Target, the lysine N-acyltransferase MbtK from Streptomycetaceae: MRETPQGGIAGEATLLVPATEEHLPLLARWFADPEFVRGWGGRPLTREEVAAKYTGRRRPAVESLLVLQGADPVGYAQYVPAGPLEGGIDMVLLPRAQGRGLGPDAARALVRHLHTVLGWERVTVDPEACDHRAVRAWTKAGFRPVGPQGSQLLMESLE

Starting minibinder, 82 residues: VELTPRQRERAAEVEAAARELKARGLDPEDPRFVRAMAELFDPAGGADEVDSWRAAFFAVFPDGDRKDFSDSLKMVQYEVRR

Structure prediction before any mutation:
Amino acid sequence: MRETPQGGIAGEATLLVPATEEHLPLLARWFADPEFVRGWGGRPLTREEVAAKYTGRRRPAVESLLVLQGADPVGYAQYVPAGPLEGGIDMVLLPRAQGRGLGPDAARALVRHLHTVLGWERVTVDPEACDHRAVRAWTKAGFRPVGPQGSQLLMESLE
Amino acid sequence: VELTPRQRERAAEVEAAARELKARGLDPEDPRFVRAMAELFDPAGGADEVDSWRAAFFAVFPDGDRKDFSDSLKMVQYEVRR
Repeated sequence: MRETPQGGIAGEATLLVPATEEHLPLLARWFADPEFVRGWGGRPLTREEVAAKYTGRRRPAVESLLVLQGADPVGYAQYVPAGPLEGGIDMVLLPRAQGRGLGPDAARALVRHLHTVLGWERVTVDPEACDHRAVRAWTKAGFRPVGPQGSQLLMESLE
Repeated sequence: VELTPRQRERAAEVEAAARELKARGLDPEDPRFVRAMAELFDPAGGADEVDSWRAAFFAVFPDGDRKDFSDSLKMVQYEVRR
């Protein structure tokens, strides 16, 4: 019987592991790159901003994760409780990892973990409605549209 | 996005409430912040309500990003449904 490392959330081709301070050099390089940030949203960040937001310092309000393919870090993910049994997630992959089903694979694994381990009854995402590639990727991960939320499309996955 | 006069009025109401809570040292993820804002949120207001809330959020928390707003909104909406 093969044991999954503690803190890992395994998909078919991906593994989500906790992001920590040890990952700051990697995450700082990613979030300084405008192409990567375009996928996440907002502007390129300083090393200090990345350390504050995406290395796990905001736990338990924000749970920060790395997306791995094998041992190769290919993206960032997070989940944010909105209440005891629901919350939101978001995810961004490096350009070289996109278009290979890795995003939907990792998202399905994260949603399954939130439902079965954390007991969440509802998981949401809110991509820009005009970002048709993101909407299609979340749809492949099992999310369904709820309705517009300003410029964003609220989508949900229910247990 | 350009707000209508009605949306601007609504945004001002939301902004005033959020500024009061921020002045008390409460962040958007604080349960007291969420409960107070949930009293104000109109679940039947649709996209217009959300647009007004977005404008108010960034007026009060200009260093936040779209994900910070989305997370705050989800907490408020959960509290309303509770």

The binder engages mainly through its fourth helix. The target offers an acidic pair (D90, D126), a basic pair (K53, R58), and a stretch from V80 to E86 rich in small or nonpolar residues. The binder's third helix lies near target Q149. All structures and outcomes here are computed, and none is a laboratory measurement. Each candidate is compared with the parent sequence, the best design so far.

## Candidate 1: D68Y+K74T

On the fourth helix, D68 forms salt bridges with target K53 and R58, while K74 bonds to target T124 and D126. Replacing both is predicted to be very harmful. No reliable binding arrangement emerges, plausibly because charge pairing is removed at two patches at once.

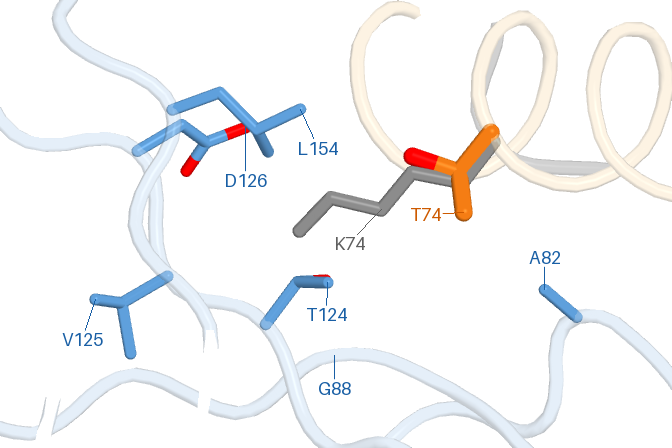
K74T overlaid on the parent's pose near target T124 and D126, with the old side chain gray, the new one orange and target residues blue. The close-ups each come from a single predicted structure, whose polar contacts are dashed; the text counts only contacts that most of the models share.

## Candidate 2: S70H

S70, on the same helix, hydrogen-bonds to target D126 and Q152. Histidine here is predicted to be strongly harmful. It keeps both bonds, while binder M75 loses contact with target A82. The larger ring may crowd the site, but the contacts do not explain so large a penalty.

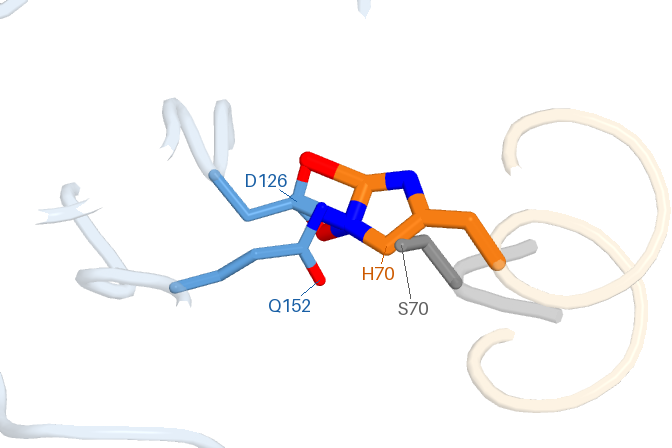
S70H beside target D126 and Q152.

## Candidate 3: Q77V+R81M

Toward the helix's end, Q77 grazes target Q149, and R81 pairs with target E86 while lying near the like-charged target R122. The prediction is that these changes are very harmful. The binder shifts, and both new residues merely brush target A82. Losing the salt bridge may matter, though neither change is tested alone.

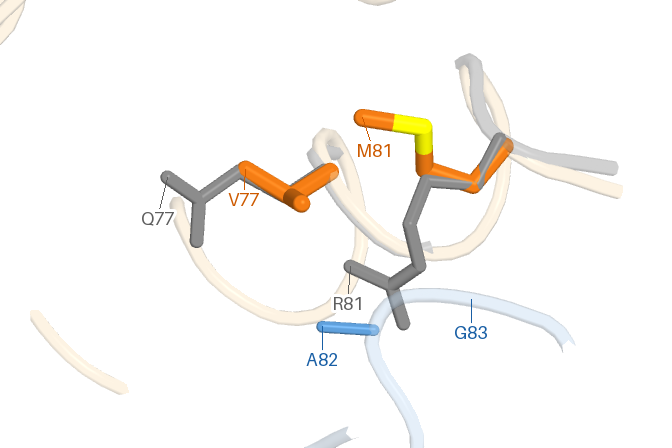
Q77V+R81M near target A82 and G83, with the old binder overlaid on the new pose.

## Candidate 4: R66E+D71P

R66 forms salt bridges with target D90 and D126, and D71 rests against target V80. This combination is predicted to be severely harmful, leaving the binder's placement uncertain. Glutamate would probably repel the acidic pair, and proline tends to break a helix.

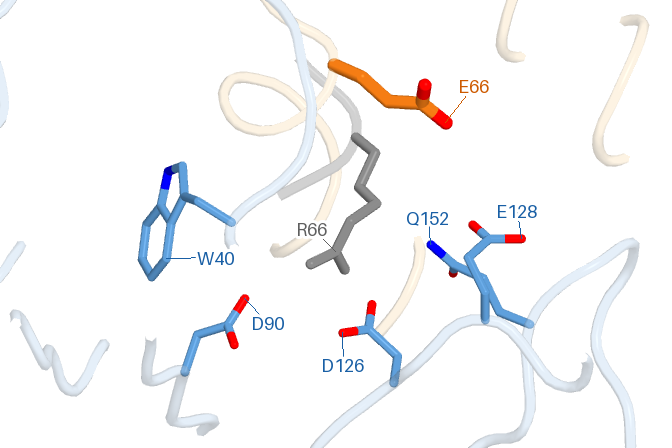
R66E among target W40, D90, D126 and E128.

## Candidate 5: K67N

Early in the fourth helix, K67 lies against target D90. Asparagine is predicted to be helpful. It hydrogen-bonds to target D90 and touches target W40, although binder S70 loses its bond to target Q152. A short amide seems to fit better than a long, flexible cation. K67N enters the parent sequence.

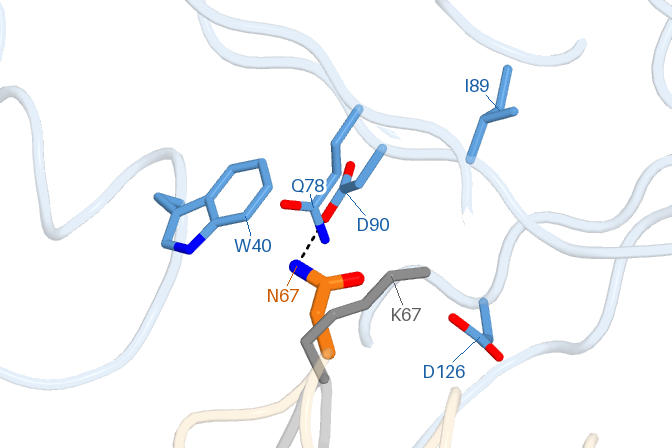
K67N beside target W40 and D90.

## Candidate 6: L73Y+R81N

L73, midway along that helix, contacts target Q149, and R81 pairs with target E86. Together the changes are predicted to be helpful, and both carry forward. Y73 has no lasting partner, while N81 hydrogen-bonds to target E86 and the A82 backbone. The binder repositions: its E29 pairs with target R58, its D51 bonds to the target G150 backbone, and its D65 leaves target K53. The benefit may come from this new seating.

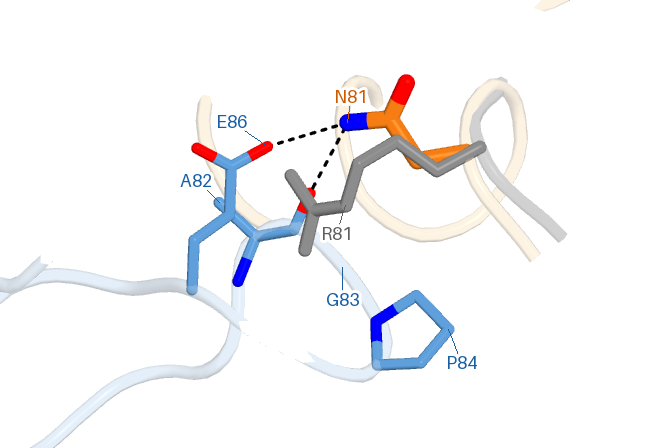
R81N near target A82 and E86, with the old binder overlaid on the new pose.

## Candidate 7: R54V+Y78F

R54, on the third helix, hydrogen-bonds to target Q152 and the Q149 backbone. Y78, on the fourth, covers target P81, A82 and G83. The pair is predicted to be highly harmful. F78 preserves the tyrosine's contacts, but V54 hardly reaches target G150. The lost arginine bonds are a likely cause, though the missing hydroxyl could contribute.

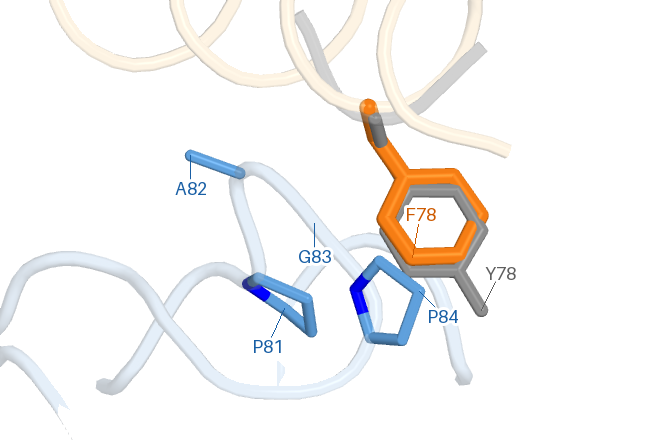
Y78F against target P81, A82 and G83.

## Candidate 8: Q77I+R82F

Q77 now sits against target A82, and the terminal R82 skims target P84. These changes are predicted to be very harmful. With no dependable model of the complex, the reason is unclear.

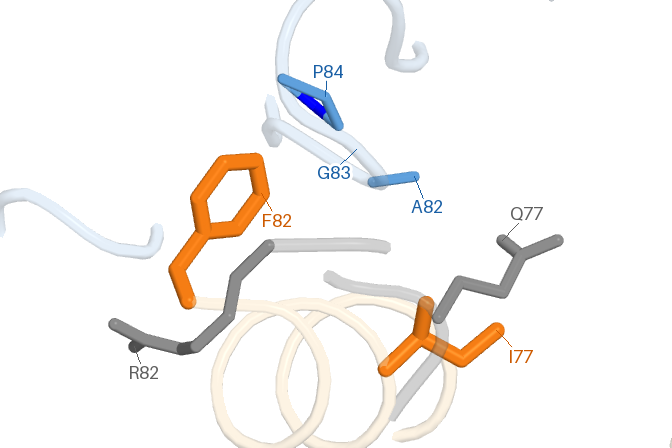
Q77I+R82F near target A82, G83 and P84.

## Candidate 9: A47Y+K74Y

A47, on the third helix, lightly touches target P148 and Q149, while K74 lies along target V80, A82 and G88. Two tyrosines are predicted to be strongly harmful. Yet Y47 reaches target V146 and L154, and Y74 keeps the packing and bonds to target T124. These contacts do not explain the result, though removing a positive charge near target D126 might.

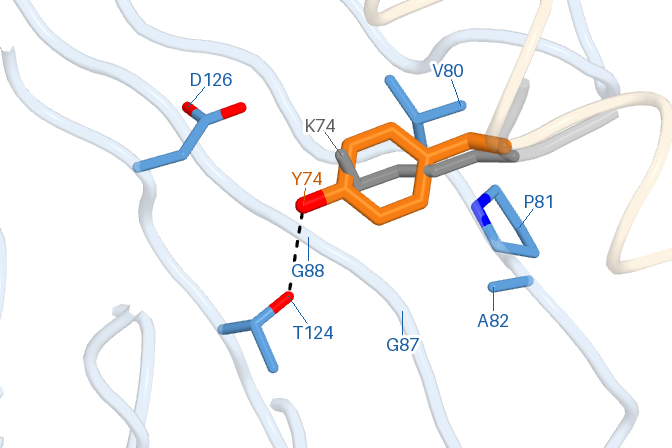
K74Y among target V80, A82, T124 and D126.

## Candidate 10: V50L+Q77V

V50, on the third helix, meets target Q149, and Q77 meets target A82. Changing both is predicted to be very harmful, and the binder cannot be placed reliably. Valine and isoleucine favor helices less than glutamine does, which could explain the results at position 77, but each came with a second change.

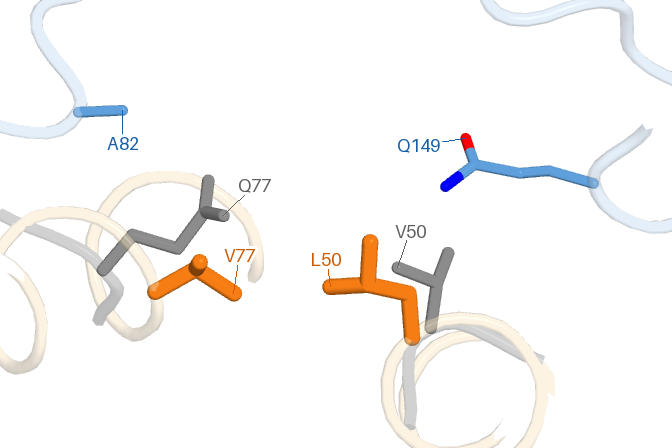
V50L+Q77V overlaid on the parent's pose near target A82 and Q149.

## Candidate 11: D71K

D71 now pairs with target R58 and hydrogen-bonds to target Q78. Reversing its charge is predicted to be severely harmful. K71 instead contacts target A61 and V80, and the binder shifts, losing backbone bonds to target G150 and W40. This single change suggests that an acid suits the position facing target R58.

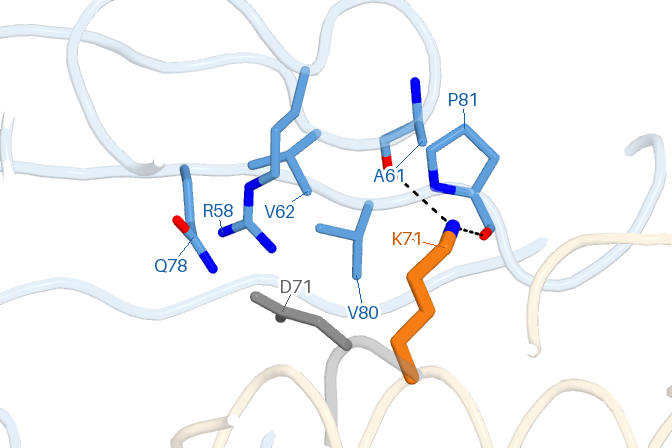
D71K near target R58, A61, Q78 and V80.

## Candidate 12: E29S+R54Y

E29, in a loop, pairs with target R58, and R54 bonds to target Q149 and Q152. The changes are predicted to be harmless but bring no clear gain, so the parent sequence stands. Binder S29 hydrogen-bonds to target R58, and binder Y54 touches target G150 and bonds to S151. The new contacts may offset those lost.

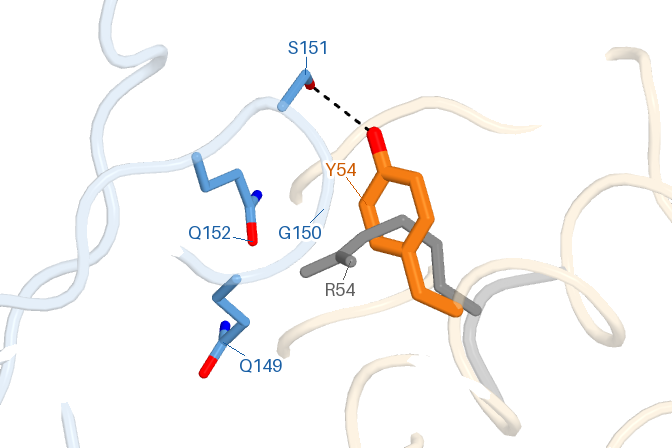
R54Y beside target Q149, G150, S151 and Q152.

## Candidate 13: D51L+M75F

D51, on the third helix, bonds to the target G150 backbone, and M75, on the fourth, touches target A61. This candidate is predicted to be very harmful and yields no trustworthy pose. Leucine's side chain cannot hydrogen-bond, and phenylalanine may be too bulky, so either could be responsible.

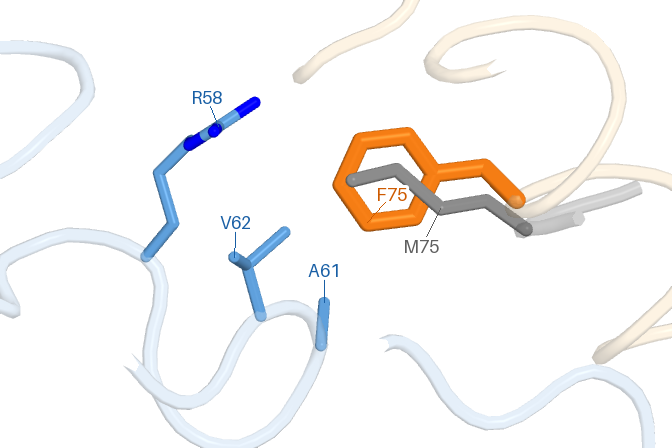
M75F overlaid on the parent's pose near target R58, A61 and V62.

## Candidate 14: R54Y+Y78L

R54 bonds to target Q149 and Q152, while Y78 spans target P81 to G83. The combination is predicted to be harmful. Binder Y54 bonds to target S151, and L78 retains the old partners. Because R54Y was tolerated alongside E29S, suspicion falls on leucine, which may cover this stretch less well than a ring.

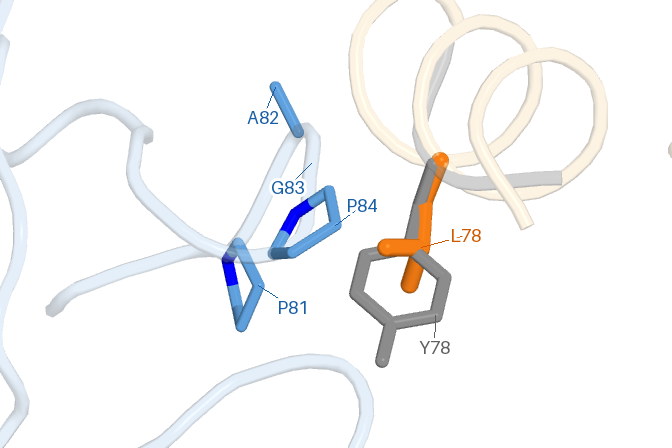
Y78L against target P81, A82 and G83.

## Candidate 15: V1Y+D65N

The N-terminal V1 touches target G150, and loop residue D65 touches target G42. These changes are predicted to be harmless, leaving the design about level, and are not kept. Both contacts persist, and N65 adds a bond to the target R43 backbone. The charge at position 65 seems dispensable in this pose.

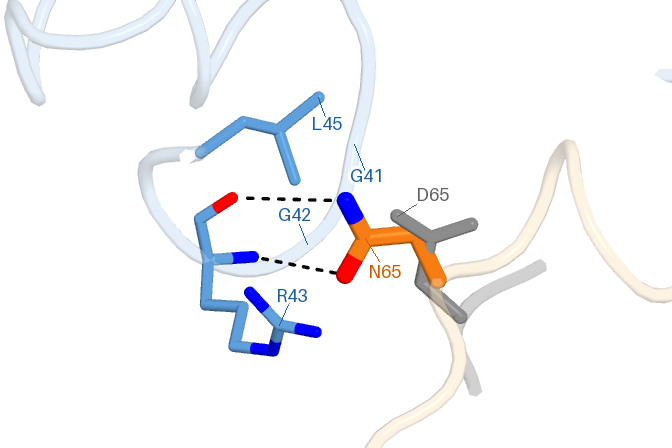
D65N beside target G42 and R43.

## Candidate 16: E29D+N81R

E29 pairs with target R58, and N81 bonds to target E86 and the A82 backbone. The pair is predicted to be helpful and joins the parent sequence. D29 keeps its salt bridge. The restored R81 keeps the backbone bond, touches target G83 and forms a salt bridge with target E86. That charge pair plausibly helps, though the shorter acid may too.

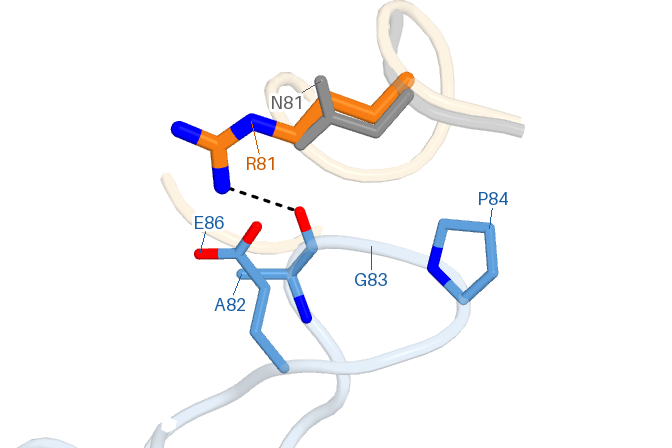
N81R near target A82, G83 and E86.

## Candidate 17: D29K+V50I

D29 pairs with target R58, and V50 contacts target Q149. The changes are predicted to be highly harmful. I50 keeps its contact, but K29 puts a positive charge beside target R58, and the binder moves, losing backbone bonds to target G150 and W40. Repulsion is the likelier cause, echoing D71K, although it is not isolated here.

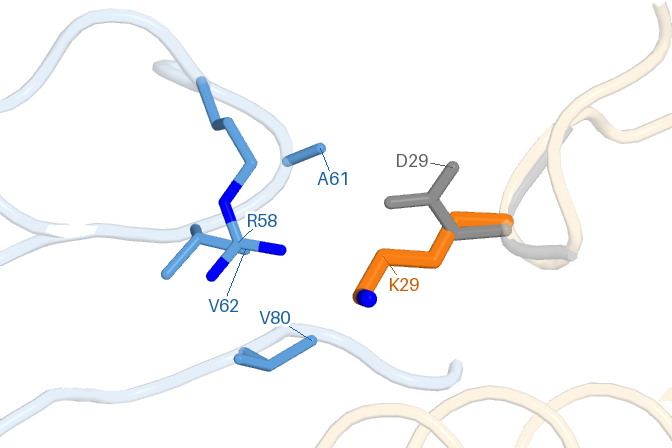
D29K near target R58, V62 and V80, with the old binder overlaid on the new pose.

## What the predictions favor

Candidate 16 is the best design overall and is predicted to be far better than the start. It carries E29D+K67N+L73Y, with position 81 back at arginine.

Final sequence: VELTPRQRERAAEVEAAARELKARGLDPDDPRFVRAMAELFDPAGGADEVDSWRAAFFAVFPDGDRNDFSDSYKMVQYEVRR

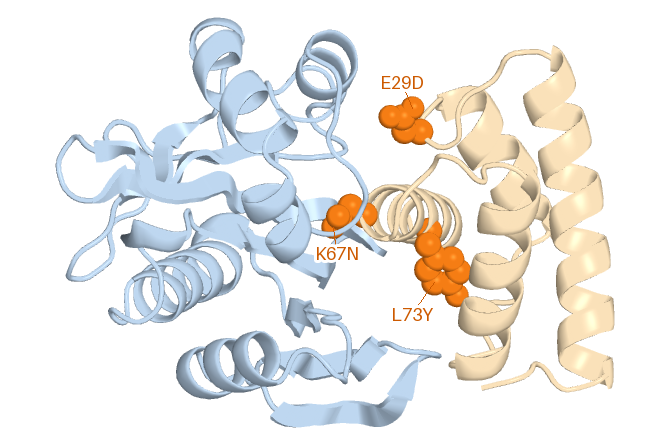
The final complex, with the target pale blue, the binder pale orange and side chains that differ from the start as orange spheres.

The predictions favor a helix that matches the target's charges. Binder R66 and K74 answer target D90 and D126, with compact polar N67 and S70 bonding to target W40 and D126, respectively. Acids at binder positions 29, 68 and 71 face target K53 and R58. Binder Y78 covers target P81 to G83, and binder R81 pairs with target E86. On the third helix, hydrogen-bonding side chains at 51 and 54 hold the target's Q149 to Q152 segment.

The clearest things to avoid are lysine at binder position 71 and histidine at 70, each tested alone. Paired changes also caution against reversing the charge at 29 or 66, putting proline in the fourth helix, replacing K74 or Y78, and placing branched hydrophobic residues at 51, 54 or 77. Binder positions 1 and 65 appear more forgiving.